How can a nanobody grip a stretch of beta sheet where acidic and basic side chains lie interspersed with small nonpolar ones? That is the problem posed by this site on an SRPBCC domain-containing protein from Micromonosporaceae. Every structure and effect on binding described here is a prediction model's presumably reasonable guess, and none is measured.

Target sequence: MREISAVVQIAAPPARVWQTLTDFASFPAWNPFIRRAEGPLVVGGRLRITLRLGRVPVPLRPRVTAVVEPRQLRWLARLAVPGLFDVDRRFALEPAGPDGCRFHQAETAHGLLAPVLMPLLRRPIRRGYLQLNTALRNRVEQTG

Starting nanobody: EVQLVESGGGLVQAGGSLRLSCVASGINISLSLMAWYRQPPGNERDWVATIFDESTAYADSVKGRFTVSRDNAKNTLYLQMNSLEPEDTATYYCWDFFNDIWGQGTLVTVSS

Here is the predicted structure of the unmutated complex.
Amino acid sequence: MREISAVVQIAAPPARVWQTLTDFASFPAWNPFIRRAEGPLVVGGRLRITLRLGRVPVPLRPRVTAVVEPRQLRWLARLAVPGLFDVDRRFALEPAGPDGCRFHQAETAHGLLAPVLMPLLRRPIRRGYLQLNTALRNRVEQTG
Amino acid sequence: EVQLVESGGGLVQAGGSLRLSCVASGINISLSLMAWYRQPPGNERDWVATIFDESTAYADSVKGRFTVSRDNAKNTLYLQMNSLEPEDTATYYCWDFFNDIWGQGTLVTVSS
């Protein structure tokens, strides 16, 4: 119960999916799960992100831990102190032939509160992943 | 340094089963996107299966017969191959997508 993931097939190469995924300024127009994202997209950069969990906006300030264009984006969000509730969010853009991409989202929760909080958060987070997957695919495939 | 070493290949009769192993060093496979590919004799390398976190994906030709899994304690990726057919004959490779590293491959031969 500490892990949540989803995958979608997109009819566009990883580079095009990456461009849309990292165009943070466009998120309010298409991204139903990550409503806002700002900050330097570099390892060590701190982002300001607003998730939508159901009807609730959830502000986060994760630290970027990997940026490998066009393959991998990863960040770590912490509640209060290290080891209490830490969420490692990972995006992977796997090639699926010359014109396709399997887009993966995953997160792993760690810390003392993870066994309690993740079962409660799993359903709304997974729904958000699925909404983002559909919206990203639609935006990338329609503009191609 | 990342290394991937496949094993478990061999000769098997059609309808049989094999389990391939890919032992990883230099990475934690639980944090990586891992995949199996195969190269039939005289052909290009084809995708077989992918595992990332709790999610798996399979090529249509192996769906229902092959299962990808991992053992995090042993840092090992597996491919369980059931109901093998002669068309499954190939050299099987594991791939670490994040590091773009391939193993050396293990040969599977399925006789009719």

Residues are numbered sequentially along each chain, without an antibody numbering scheme. Each candidate edits the parent sequence, meaning the best design so far.

What does E54M do in the binder's CDR2 loop? It is predicted to diminish binding sharply. Glu54 rests against the target's Glu3, and methionine does the same, so the contacts do not explain the drop.

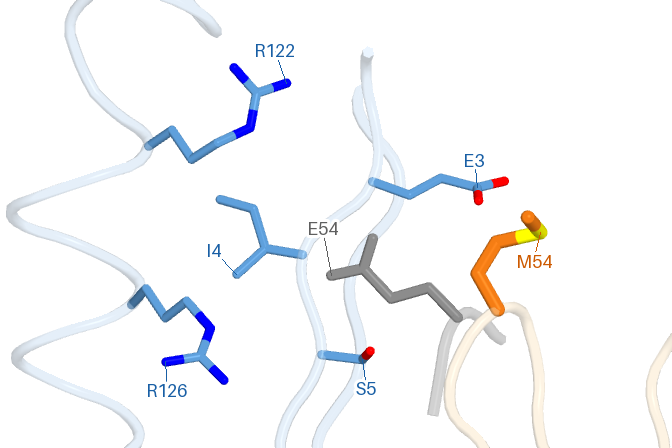
E54M near target Glu3 and Ser5, with the old side chain gray, the new one orange and target residues blue. The close-ups each come from a single predicted structure, whose polar contacts are dashed; the text goes by what most predictions agree on, which may be fewer bonds.

How does T50E, also in CDR2, fare? It scores far below the parent sequence. Thr50 touches and hydrogen-bonds to the target's Glu94, whereas this candidate cannot be placed reliably. A longer, negative side chain probably suits that acidic neighbor poorly.

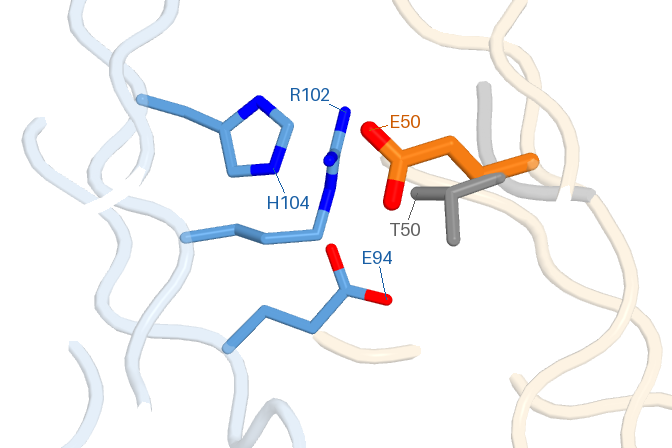
T50E beside target Glu94, Arg102 and His104.

What happens with L31G in CDR1? It outperforms the parent sequence in silico and is carried forward. Leu31 only grazes the target's Arg74, while Gly31 hydrogen-bonds through its backbone to target Arg90. Glycine's flexibility may let the loop settle closer, and the binder's Phe97 also gains contact with target Ala92.

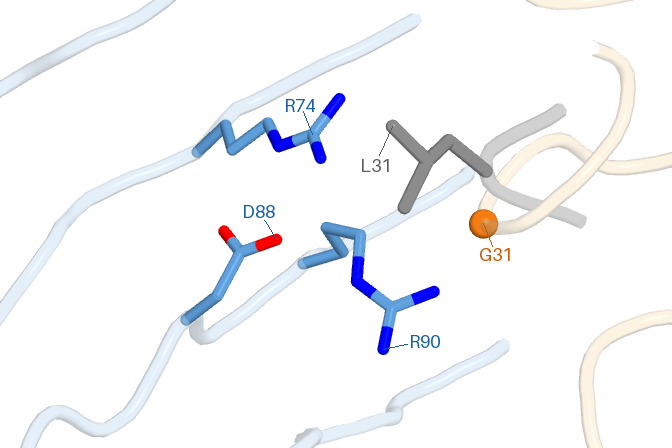
L31G with target Arg74, Asp88 and Arg90.

What does E54M do with Gly31 in place? It scores far below the new parent sequence. Here Glu54 hydrogen-bonds to the backbone of target Ser5 and forms a salt bridge with target Arg122. Methionine trades these for contact with the target's Met1 and Glu3, and binder Asp100 loses its salt bridge to target Arg71.

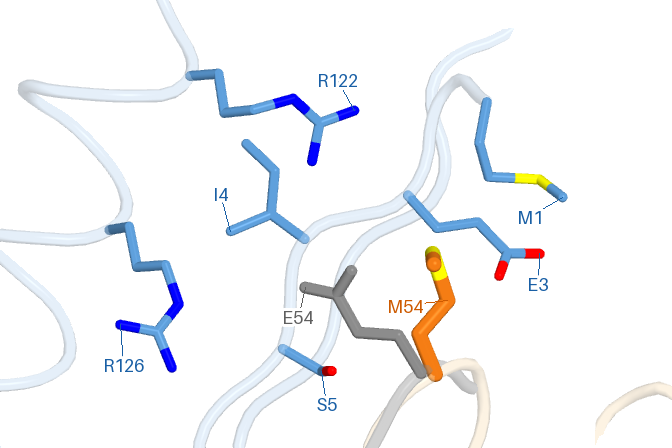
E54M among target Met1, Glu3, Ser5 and Arg122.

And reversing the charge with E54R? This candidate underperforms in silico. Arginine touches target Met1 and pairs with target Glu3, but that apparently does not make up for losing glutamate's bonds and the bridge from binder Asp100 to target Arg71.

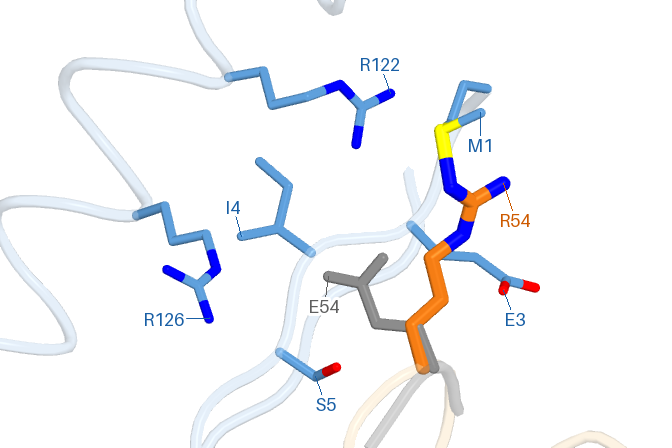
E54R near target Met1, Glu3 and Arg122.

What comes of adding a hydroxyl in CDR2 with F52Y? The edit is predicted to diminish binding. Phe52 lies against the target's Arg90, Ala92, His104 and Ala106. Tyrosine keeps the last two contacts and hydrogen-bonds to Arg90, while binder Gly31 loses its own bond to that arginine. The hydroxyl may therefore compete with an existing interaction.

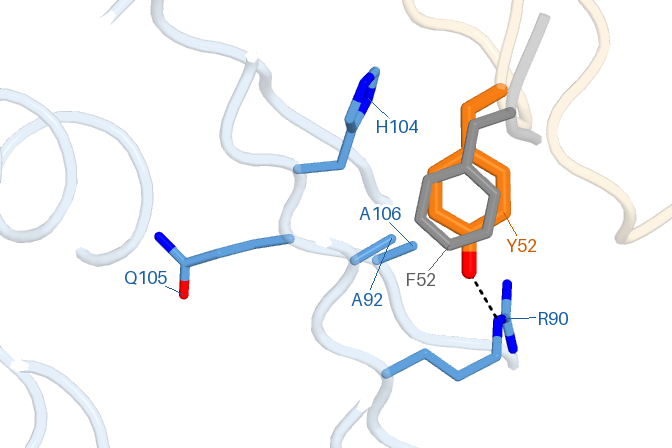
F52Y with target Arg90, Ala92, His104 and Ala106.

How does F98S in CDR3 compare? It underperforms badly in silico. Phe98 covers the target's Gln72, Arg90 and Ala92, whereas serine offers only a hydrogen bond to Gln72, probably leaving that patch exposed. Elsewhere, binder Arg70 gains a salt bridge to target Glu3, but the binder's Ser55 and Asp100 each lose a polar link.

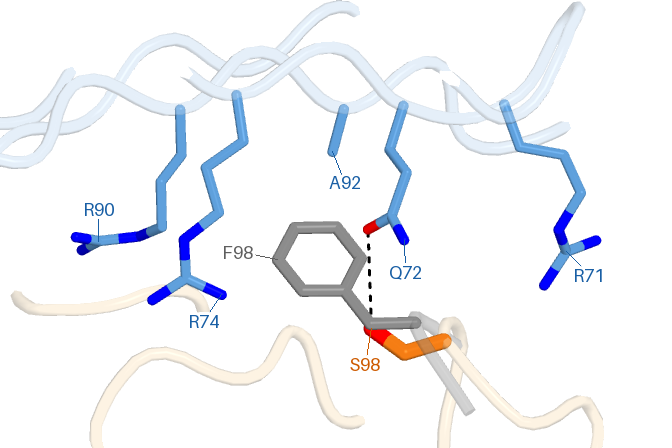
F98S beside target Gln72, Arg90 and Ala92.

What about a large aromatic ring, with E54W? It scores below the parent sequence. Tryptophan spreads over the target's Glu3, Ile4, Ser5, Ala106 and Glu107 and hydrogen-bonds to Ser5. The salt bridge to target Arg122 disappears, however, as does the bond from binder Gly31 to target Arg90, so broader contact seems to come at a cost.

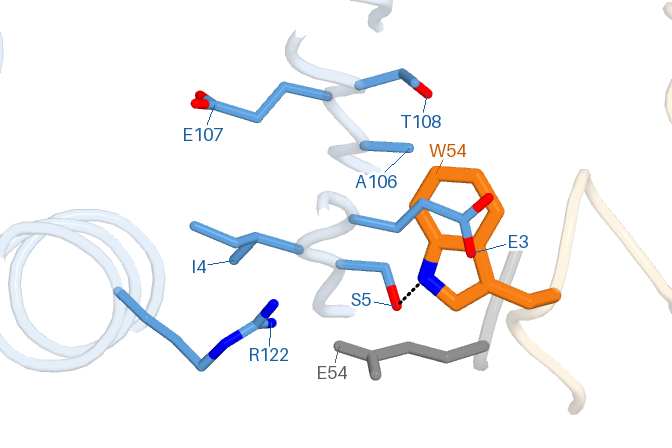
E54W among target Glu3, Ile4, Ser5, Ala106 and Glu107.

Where does F98L land? It scores far below the parent sequence. Leucine merely brushes target Gln72 and gives up the ring's other contacts, while the binder's Gly31 and Asp100 lose their partners. Hydrophobicity alone seems insufficient without phenylalanine's reach and flat face.

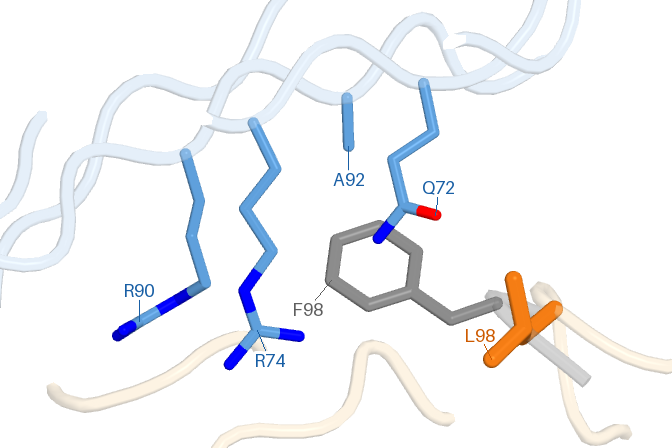
F98L near target Gln72, Arg90 and Ala92.

What follows from S55E in CDR2? It is predicted to diminish binding. Ser55 hydrogen-bonds to target Ser5 through both backbone and side chain. Glutamate instead lies along the target's Ser5, Ala6 and Val7, bonding to the backbone of the latter two. Binder Phe52 loses contact with target Arg90 and Ala92, suggesting that the longer side chain shifts the loop.

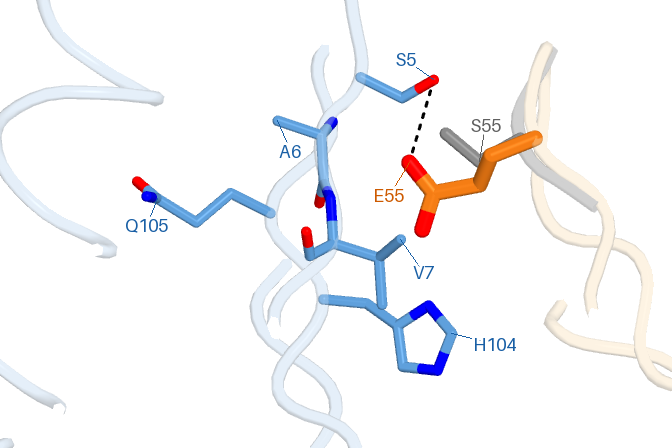
S55E alongside target Ser5, Ala6 and Val7.

How does the CDR2 charge reversal D53K turn out? It underperforms heavily in silico. Asp53 touches the target's Glu3 and Ala106 and forms a salt bridge with target Arg90, despite sitting near Glu3's like charge. With lysine, no dependable binding arrangement emerges, possibly because Arg90 repels it.

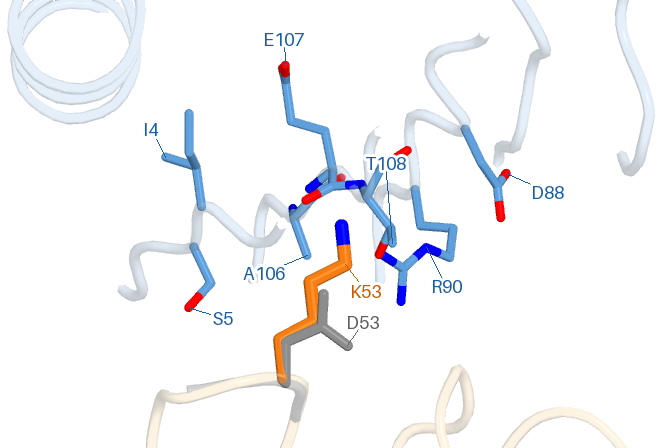
D53K laid onto the parent sequence's pose, with target Asp88, Arg90 and Ala106.

What does enlarging the ring with F98W do? The candidate scores below the parent sequence. Tryptophan retains contact with the target's Gln72, Arg90 and Ala92 and adds a hydrogen bond to Gln72. Its bulk may disturb its neighbors, since binder Phe52 leaves target Arg90 and binder Phe97 leaves target Pro95.

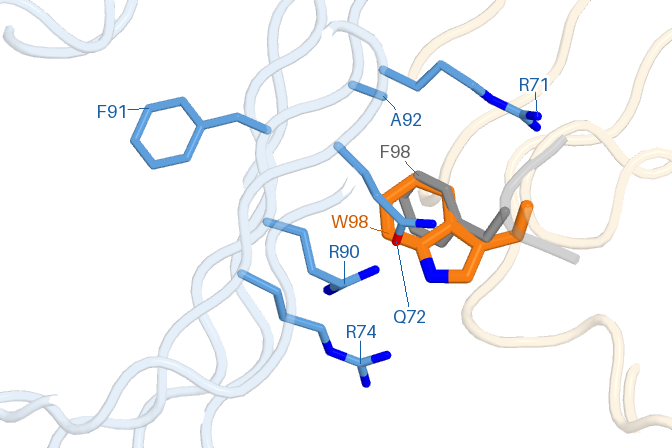
F98W with target Gln72, Arg90 and Ala92.

What is the effect of D100G in CDR3? It is predicted to diminish binding greatly. Asp100 rests against target Arg71 in a salt bridge, and the glycine candidate has no trustworthy placement. Losing the charge, or loosening the loop, could be responsible.

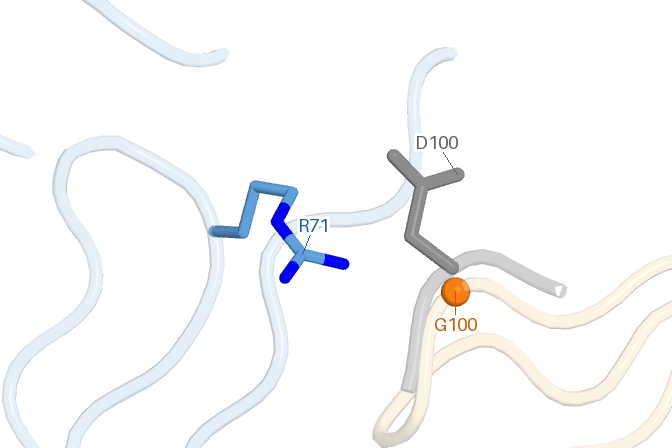
D100G beside target Arg71.

How does E54K perform? It underperforms in silico. Lysine only skims the target's Met1, Glu3 and Ser5, replacing neither of glutamate's bonds, and binder Ser55 loses its backbone hydrogen bond to target Ser5.

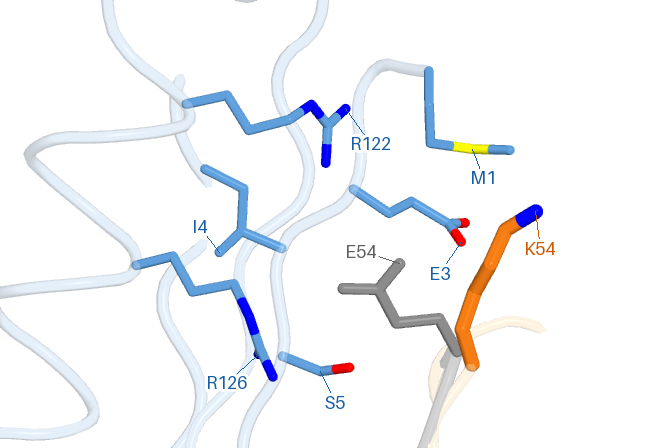
E54K near target Met1, Glu3, Ser5 and Arg122.

And a neutral amide, with S55N? This scores below the parent sequence. Asparagine touches target Val7 but makes neither of serine's hydrogen bonds to target Ser5. Taken with S55E, this suggests that the spacing suits a short hydroxyl side chain.

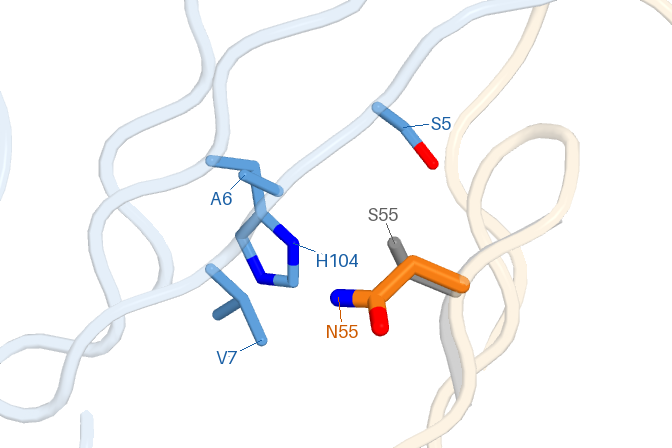
S55N alongside target Ser5, Ala6 and Val7.

What does D100Y bring? It underperforms by a wide margin in silico. Tyrosine hardly reaches target Arg71, and the salt bridge is gone. New links from binder Ser55 to the backbone of target Ala6, and from binder Arg70 to target Glu3, apparently do not compensate.

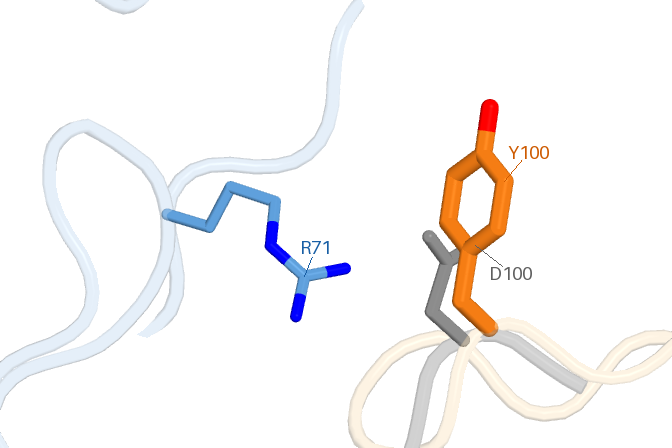
D100Y beside target Arg71.

What happens with D53Y? It is predicted to boost binding greatly and is kept. Tyrosine gives up aspartate's salt bridge to target Arg90, stays against target Glu3 and Ala106, and extends to target Thr108. A neutral ring plausibly relieves repulsion from Glu3 and covers more surface, without bringing a positive charge near Arg90 as lysine would. Binder Ser55 gains contact with target Val7 and a hydrogen bond to the backbone of target Ala6, although binder Phe52 leaves target Ala92 and binder Asp100 parts from target Arg71.

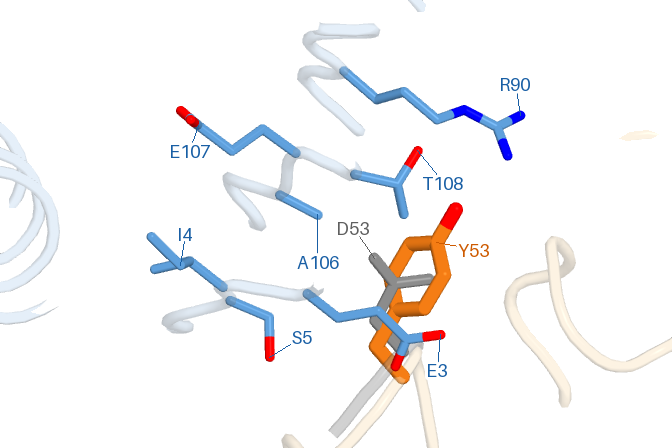
D53Y among target Glu3, Arg90, Ala106 and Thr108.

Which design comes out best overall? L31G/D53Y does, scoring far above the starting nanobody with a confidently modelled interface.

Final sequence: EVQLVESGGGLVQAGGSLRLSCVASGINISGSLMAWYRQPPGNERDWVATIFYESTAYADSVKGRFTVSRDNAKNTLYLQMNSLEPEDTATYYCWDFFNDIWGQGTLVTVSS

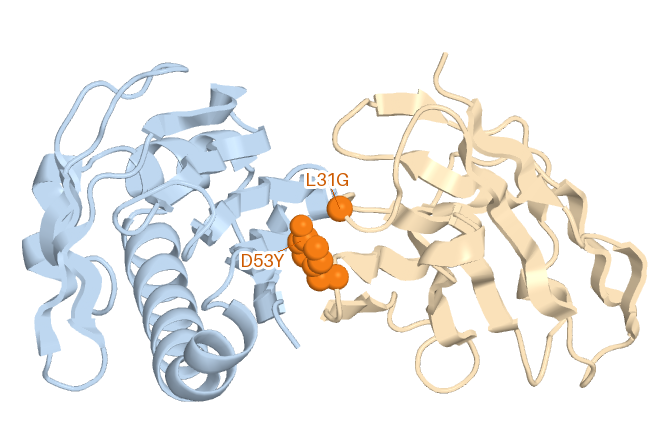
The final complex, with the target pale blue, the binder pale orange and the L31G/D53Y edits as orange spheres.

What, then, does this target want from a binder? The predictions favor aromatic rings laid across its strands. The binder's Phe52 covers target Arg90, His104 and Ala106, and its Tyr53 covers target Glu3, Ala106 and Thr108. In CDR3, Phe97 lies on target Arg71 and Leu93 through Pro95, while Phe98 lies on target Gln72, Arg90 and Ala92. Small binder residues supply hydrogen bonds: the Gly31 backbone to target Arg90, Thr50 to target Glu94, and Ser55 to target Ser5 and Ala6. The binder's Leu33 and Trp47 add packing, though they, like Phe97, go untested.

The predictions also favor keeping the binder's Glu54 and Asp100. Every replacement tried scores lower, yet neither residue features in the final interface, so their salt bridges may not be the whole reason. The modelled results argue against glutamate at binder position 50, tyrosine at 52, lysine at 53, longer side chains at 55, and either shrinking or enlarging Phe98.